A tyrosine on one of the helices of a DUF1492 domain-containing protein stood out in the site addressed here, surrounded by nonpolar side chains, lysines, arginines and a tryptophan. The binder was a nanobody, edited in successive variants, each compared with the baseline, the best design up to that point. All structures and outcomes were computed, with each interface judged from a predicted complex, and none was measured.

The target sequence was: MTTKEYLSQVYLLSVRVRTKQQQAAELRNNISGVSGIDYSGIKVQVTPTPKMQDSIDRLISLEELIAQEILELEQKKEKIVNQINRLRSPLHIQILKMRYIDFLGWEKIAKQTKYSTRQIYRLHQNAIREFQERNKI

The starting nanobody was: QVQLVESGGGLVQAGGSLRLSCAASGSILFIAEMGWYRQAPGKERELVAAIENLSGSTYYADSVKGRFTISRDNAKNTVYLQMNSLKPEDTAVYYCAASPITDDEDYWGQGTQVTVSS

Here is the predicted structure of the unmutated complex.
Amino acid sequence: MTTKEYLSQVYLLSVRVRTKQQQAAELRNNISGVSGIDYSGIKVQVTPTPKMQDSIDRLISLEELIAQEILELEQKKEKIVNQINRLRSPLHIQILKMRYIDFLGWEKIAKQTKYSTRQIYRLHQNAIREFQERNKI
Amino acid sequence: QVQLVESGGGLVQAGGSLRLSCAASGSILFIAEMGWYRQAPGKERELVAAIENLSGSTYYADSVKGRFTISRDNAKNTVYLQMNSLKPEDTAVYYCAASPITDDEDYWGQGTQVTVSS
Repeated sequence: MTTKEYLSQVYLLSVRVRTKQQQAAELRNNISGVSGIDYSGIKVQVTPTPKMQDSIDRLISLEELIAQEILELEQKKEKIVNQINRLRSPLHIQILKMRYIDFLGWEKIAKQTKYSTRQIYRLHQNAIREFQERNKI
Repeated sequence: QVQLVESGGGLVQAGGSLRLSCAASGSILFIAEMGWYRQAPGKERELVAAIENLSGSTYYADSVKGRFTISRDNAKNTVYLQMNSLKPEDTAVYYCAASPITDDEDYWGQGTQVTVSS
């Protein structure tokens, strides 16, 4: 695994969590749409059908998986942030955090740091090298 | 590799509207941010609007706030720029950009001309 692939894990795990959260939200909306409560017409409580109960079970299982993956993400993010903080160069720390923790694009990083895009590409390469040396990755 | 294909540019009168589209293909899973930049002749390229994939957070240059809206259709892997109340100073080549988290550089589309006549 390359150093850039290692640092990109925070983003990839975040995407995985977000995707599952979206799936859970869709499933939750489908369940709510079937079991709606409407006081305008005095609605009777709906007993779950076998198919509705299967959907509820899948939602519970998905939410448990999401909770586990959020913990994995938080642990990985903490480890990577700590490893970034071990660098001696404050500018390298800033660039790696902006890129791999905050997910900013290169042009935006250049604008916010007031460096040229070419300078940012060079600084990034140097930051990766320092990360590798400091963390042996 | 990421490939970006822009469309929707053209000639429009001041006060008019255009909608730009940017379709992304290839290794799109890793794209953390997409945005629109513009460059008028003799001027520096400037960021117009950007949208972050995870949060949906948007950014707008002050010169376009309230007039331009960036949006994303995840099913089509397409980013849109709705440009309303166009002014002659919006005349430029508009470029779509994508920033994959794993890459050292951004990817750029070919550009689409937007011309706003008075």

Residues were numbered sequentially along each chain, without an antibody numbering scheme, and edits always refer to the binder. At the start, its CDR1 and CDR2 loops gathered around the target's Tyr11, CDR3 reached the target's Lys4, Arg99 and Trp106, and framework residues met the target's Glu107.

Ala32Leu + Pro100Thr + Asp103Val left predicted binding about the same. In CDR1, leucine extended the alanine's contact with target Tyr11 to Phe103. In CDR3, threonine kept the backbone hydrogen bond to target Arg99, but valine lost those that the aspartate had made to Arg99 and Trp106. Gains and losses may have cancelled.

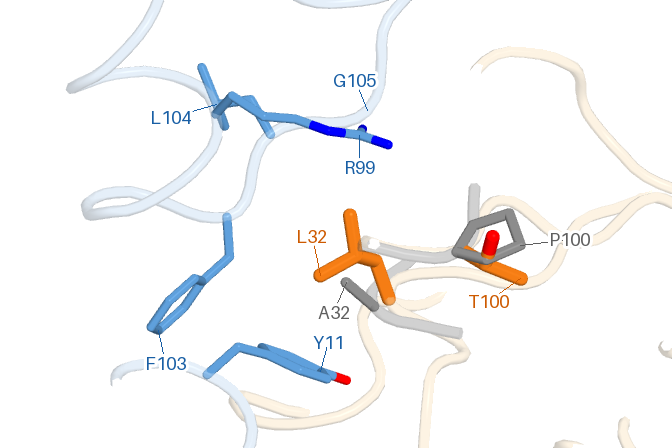
Ala32Leu and Pro100Thr near target Tyr11, Arg99 and Phe103, with old side chains in gray, new ones in orange and target residues in blue. Only one of the repeated predictions is pictured each time, with dashes for its possible hydrogen bonds; the discussion ignores those that don't recur across predictions.

Ser99Asp was predicted to bind worse. This CDR3 edit turned a hydrogen bond with target Arg99 into a salt bridge, but the binder's Glu33 and Asp103 lost hydrogen bonds to target Gly105 and Trp106, respectively. In this setting, the new charge pair apparently did not repay the disturbance around it.

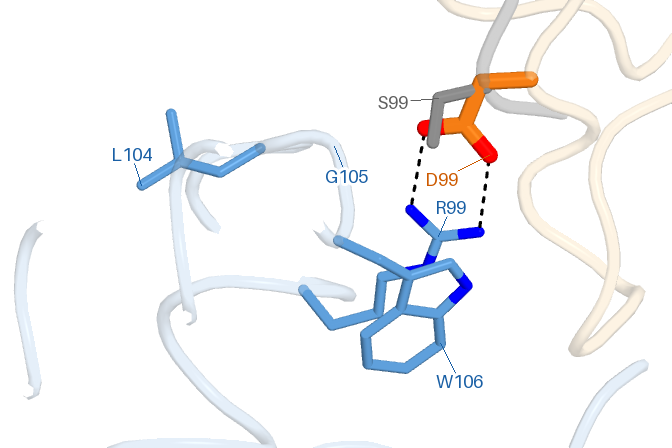
Ser99Asp beside target Arg99, Gly105 and Trp106.

With Thr102Glu, the modelled interface was essentially unchanged. The CDR3 threonine had only grazed target Lys4 and Ser8. Glutamate rested against Ser8 but brought its negative charge close to target Glu5, which may have offset the added contact.

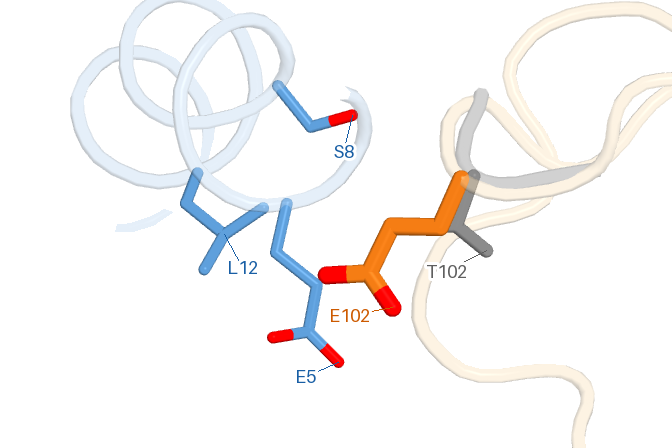
Thr102Glu near target Glu5, Ser8 and Leu12.

Asn53Ile + Ser99Asp + Pro100Val also made no clear difference to predicted binding. Isoleucine in CDR2 gave up the asparagine's hydrogen bond to target Tyr11, while aspartate again paired with target Arg99 and valine preserved the backbone bond to it. The penalty of Ser99Asp alone was absent, although neither companion edit could be credited individually.

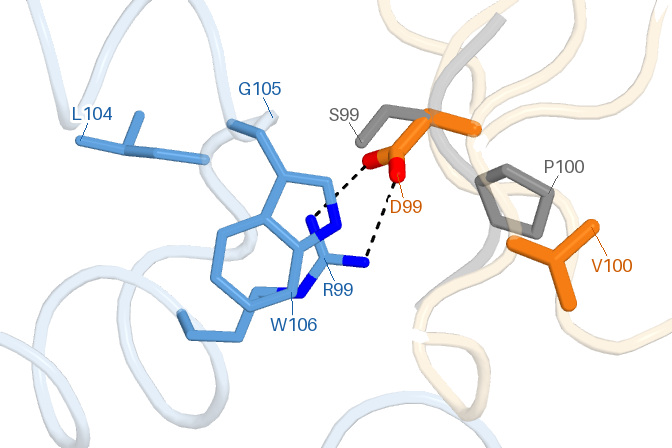
Ser99Asp and Pro100Val near target Arg99 and Trp106.

Leu54Tyr + Pro100Glu + Glu105Tyr was predicted to bind far worse, and the nanobody could no longer be placed reliably. The CDR2 leucine had nestled among target Tyr11, Ser14, Val15 and Phe103, while the CDR3 proline and glutamate had met target Arg99 and Tyr121, respectively. Tyrosine may have been too bulky for the leucine's niche, but any of the edits could have been responsible.

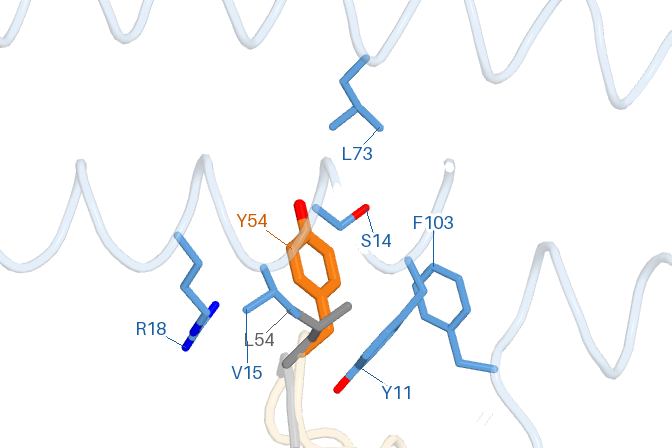
Leu54Tyr among target Tyr11, Ser14, Val15, Arg18 and Phe103.

Asp104Arg caused the modelled interface to deteriorate sharply, leaving no dependable binding geometry. The CDR3 aspartate had formed a salt bridge with target Lys4 and a backbone hydrogen bond to target Trp106. Arginine reversed the charge facing the lysine and added length, a likely reason for so large a loss from one edit.

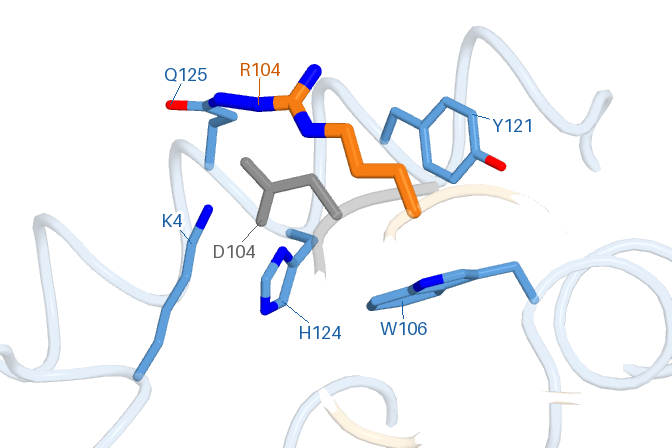
Asp104Arg near target Lys4, Trp106 and His124.

For Leu54Glu + Pro100Asp + Thr102Asn, predicted binding was again far worse, with the complex too uncertain to interpret. The edits replaced the leucine beside target Val15 and Phe103, the proline at target Arg99 and a threonine that made little contact. A carboxylate in the leucine's largely nonpolar niche would be costly to strip of water, though that edit was not isolated.

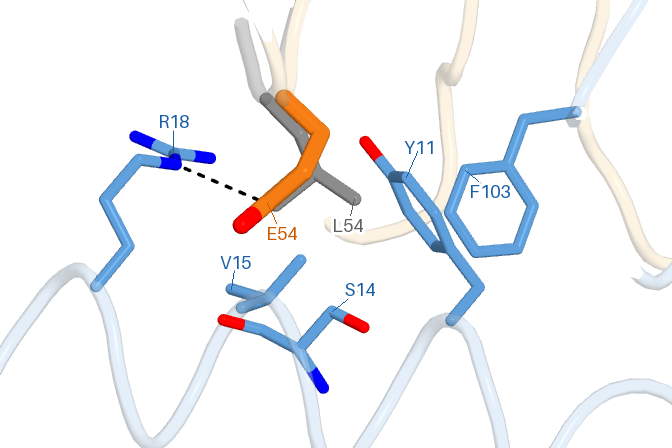
Leu54Glu among target Tyr11, Val15, Arg18 and Phe103.

Phe30Tyr had no appreciable effect on the modelled interface. Either ring at this CDR1 position lay against target Leu12, and the added hydroxyl found no new target partner. The ring seemed to supply what the contact needed.

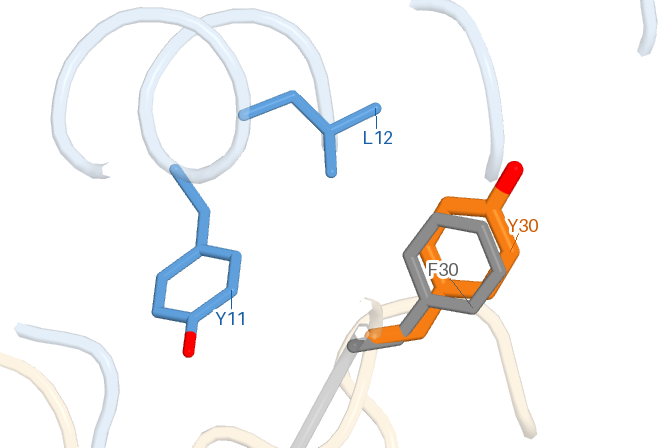
Phe30Tyr beside target Tyr11 and Leu12.

Ala32Arg was expected to bind far worse and yielded no trustworthy arrangement of the two proteins. The alanine had sat against target Tyr11, near Phe103 and Arg99. Since leucine had been accommodated there, the difficulty probably lay in arginine's greater reach or in its positive charge near another arginine.

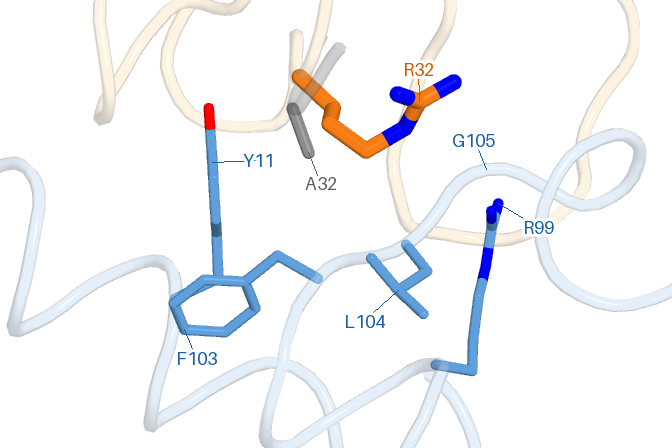
Ala32Arg near target Tyr11, Arg99 and Phe103.

Under Ala32Asp + Glu52Asn + Pro100Asp, the modelled interface deteriorated severely and its geometry became uncertain. The CDR2 glutamate had only brushed target Asp102 and Phe103, whereas the alanine and proline had engaged target Tyr11 and Arg99. Charge against the tyrosine ring was a plausible cause, but the three effects could not be separated.

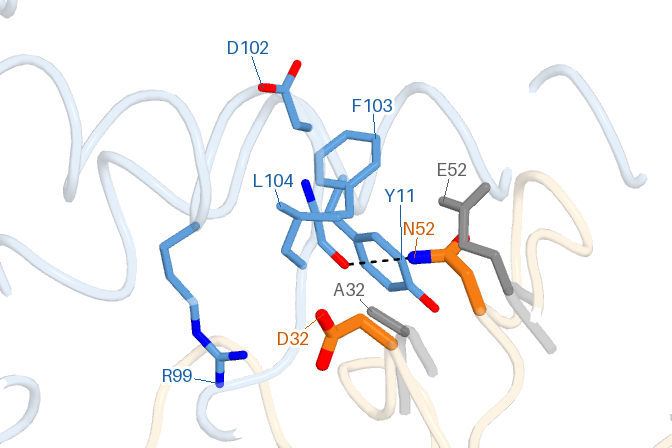
Ala32Asp and Glu52Asn near target Tyr11, Asp102 and Phe103.

Glu105Pro was predicted to bind far worse, with no reliable placement on the target. The glutamate had leaned against target Tyr121. Proline restricts the backbone and lacks an amide hydrogen, so it may have distorted CDR3 next to the binder's Asp104 as well as removing that contact.

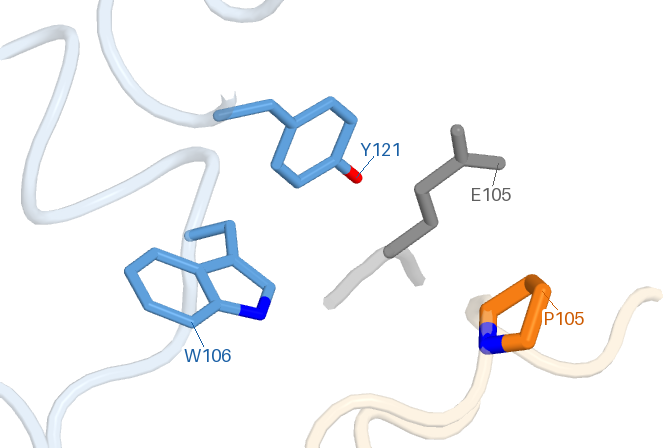
Pro100's neighbour in CDR3 is not drawn here, which shows Glu105Pro near target Trp106 and Tyr121.

Pro100Phe made the modelled interface deteriorate. The backbone hydrogen bond to target Arg99 survived, but the ring gained no target contact, and the binder lost close contacts with target Lys4, Trp106 and Glu107. The bulky side chain may have shifted the loop.

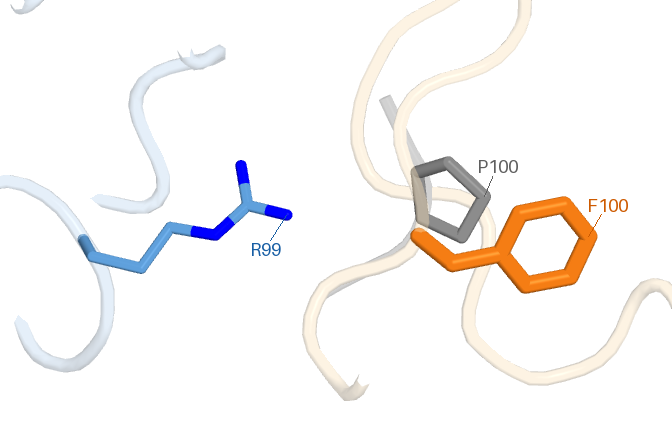
Pro100Phe beside target Arg99.

Ala32Glu + Leu54Tyr + Thr102Val produced a steep fall in predicted binding and no credible complex. Both the alanine and the leucine had contacted target Tyr11, while the threonine had been peripheral. The result was consistent with that surface disfavoring charge at binder position 32 or a large ring at 54, without distinguishing between them.

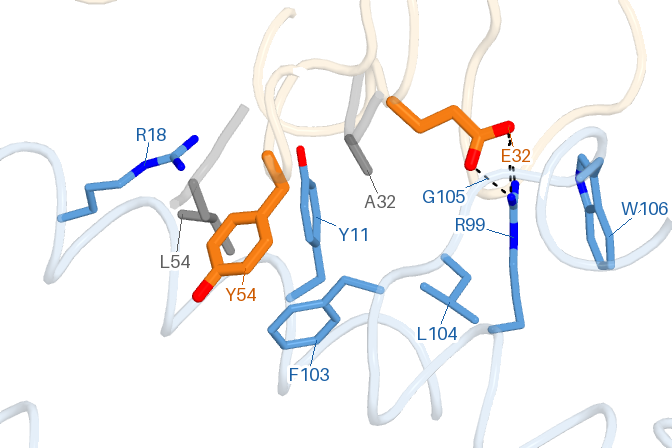
Leu54Tyr and Ala32Glu near target Tyr11, Arg18 and Phe103.

Ser99Asp + Thr102Ser + Glu105Asp was predicted to bind worse. Aspartate at binder position 99 paired with target Arg99, but the binder's Asp103 lost its backbone bonds to Arg99 and Trp106. Serine remained as marginal as threonine, and the shorter acid at 105 no longer held contact with target Tyr121. The decline resembled that of Ser99Asp alone, so the cost of shortening was unclear.

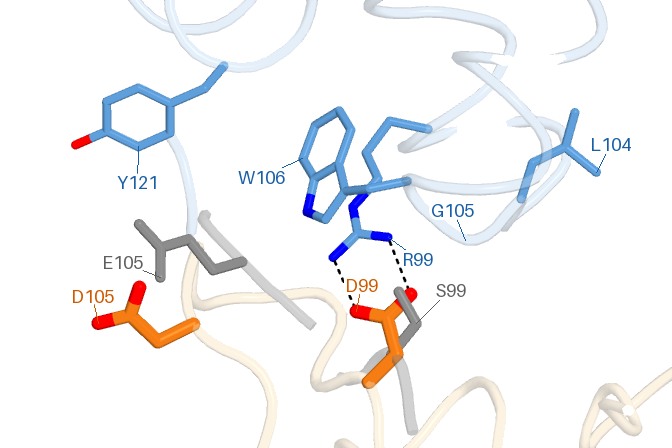
Ser99Asp and Glu105Asp near target Arg99, Trp106 and Tyr121.

With Asp106Leu, the modelled interface improved, and this variant became the baseline. The CDR3 aspartate had touched target Trp106 and hydrogen-bonded to the backbone of target Glu107, but it also lay near that glutamate's negative charge. Leucine only skimmed target Tyr121, while the binder's framework Leu47 gained contact with Glu107. Relief of repulsion probably outweighed the lost contacts.

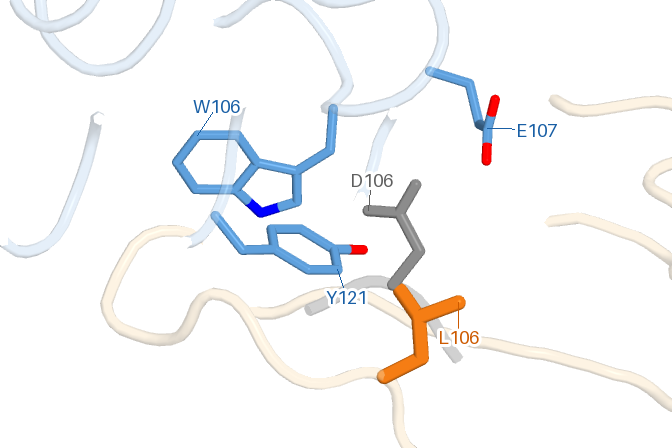
Asp106Leu near target Trp106, Glu107 and Tyr121.

Thr102Gly, added to that baseline, was predicted to bind better and was carried forward. Threonine had lightly touched target Lys4, Glu5 and Ser8, and glycine made similarly faint contact with Lys4, Ser8 and Tyr100, which explained little. However, the binder's neighbouring Ile101 gained a backbone hydrogen bond to target Arg99, suggesting that glycine's flexibility let the loop settle differently.

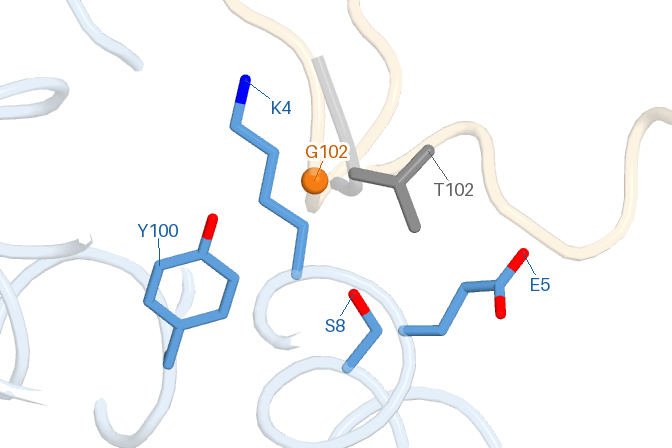
Thr102Gly near target Lys4, Glu5, Ser8 and Tyr100.

Ala32Leu + Ser99Asp + Pro100Val improved the modelled interface, and all three edits entered the baseline. Leucine reached beyond target Tyr11 to Arg99 and Phe103. Aspartate formed the salt bridge with Arg99 and now also lay against target Trp106, hydrogen-bonding to its backbone. Valine retained the backbone bond to Arg99, although the binder's Ile101 lost its own. The remodelled loop may have suited the aspartate better than the original had, but the gain belonged to the combination.

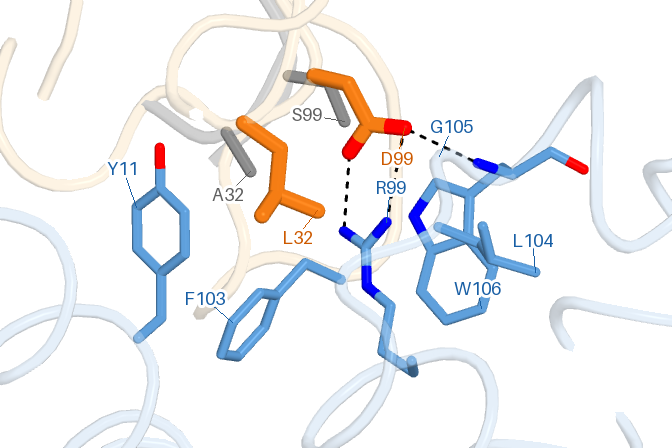
Ala32Leu and Ser99Asp near target Tyr11, Arg99, Phe103 and Trp106.

Asp103Glu left predicted binding level with the baseline and was not kept. By this stage the binder's aspartate made only glancing contact with target Arg99 and Trp106, and the longer glutamate did no more.

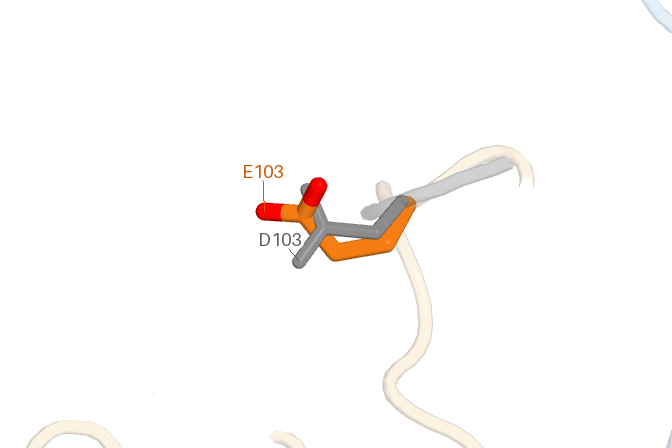
Asp103Glu, with no target residue close enough to be drawn.

The best design overall therefore carried Ala32Leu + Ser99Asp + Pro100Val + Thr102Gly + Asp106Leu. Its interface was modelled with confidence, and it was predicted to bind far better than the starting nanobody.

Its sequence was: QVQLVESGGGLVQAGGSLRLSCAASGSILFILEMGWYRQAPGKERELVAAIENLSGSTYYADSVKGRFTISRDNAKNTVYLQMNSLKPEDTAVYYCAADVIGDDELYWGQGTQVTVSS

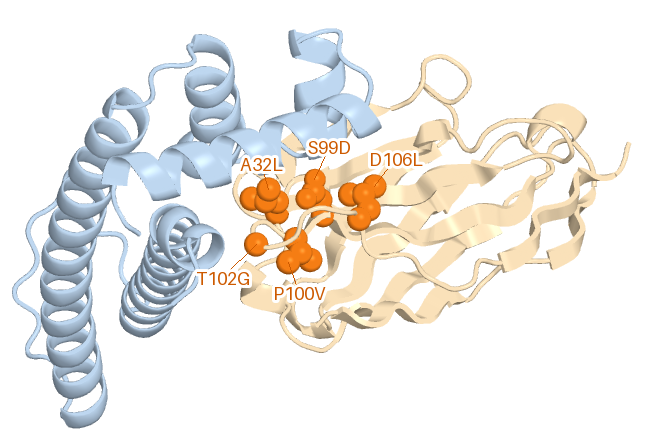
The final complex, with the target in pale blue, the binder in pale orange and the side chains that differ from the start as orange spheres.

Taken together, the predictions favored nonpolar cover around the target's Tyr11, supplied by binder Leu32, Leu54 and Ile101. Binder Asn53 added a hydrogen bond to that tyrosine, and either aromatic ring tried at binder position 30 served against target Leu12. They also favored acids facing the target's basic residues: Asp104 at Lys4, Glu52 at Lys108 and Asp99 at Arg99, the last helping only as part of a combination in an already altered loop. Elsewhere in CDR3, they favored a modest side chain at 100, glycine at 102, glutamate at 105 against target Tyr121, and uncharged leucine at 106 near target Glu107.

The choices to avoid, on these predictions, were arginine at binder position 32 or 104, phenylalanine at 100, proline at 105 and aspartate at 106. Acids at 32 or 100 and replacements of Leu54 were also suspect, although they appeared only alongside other edits.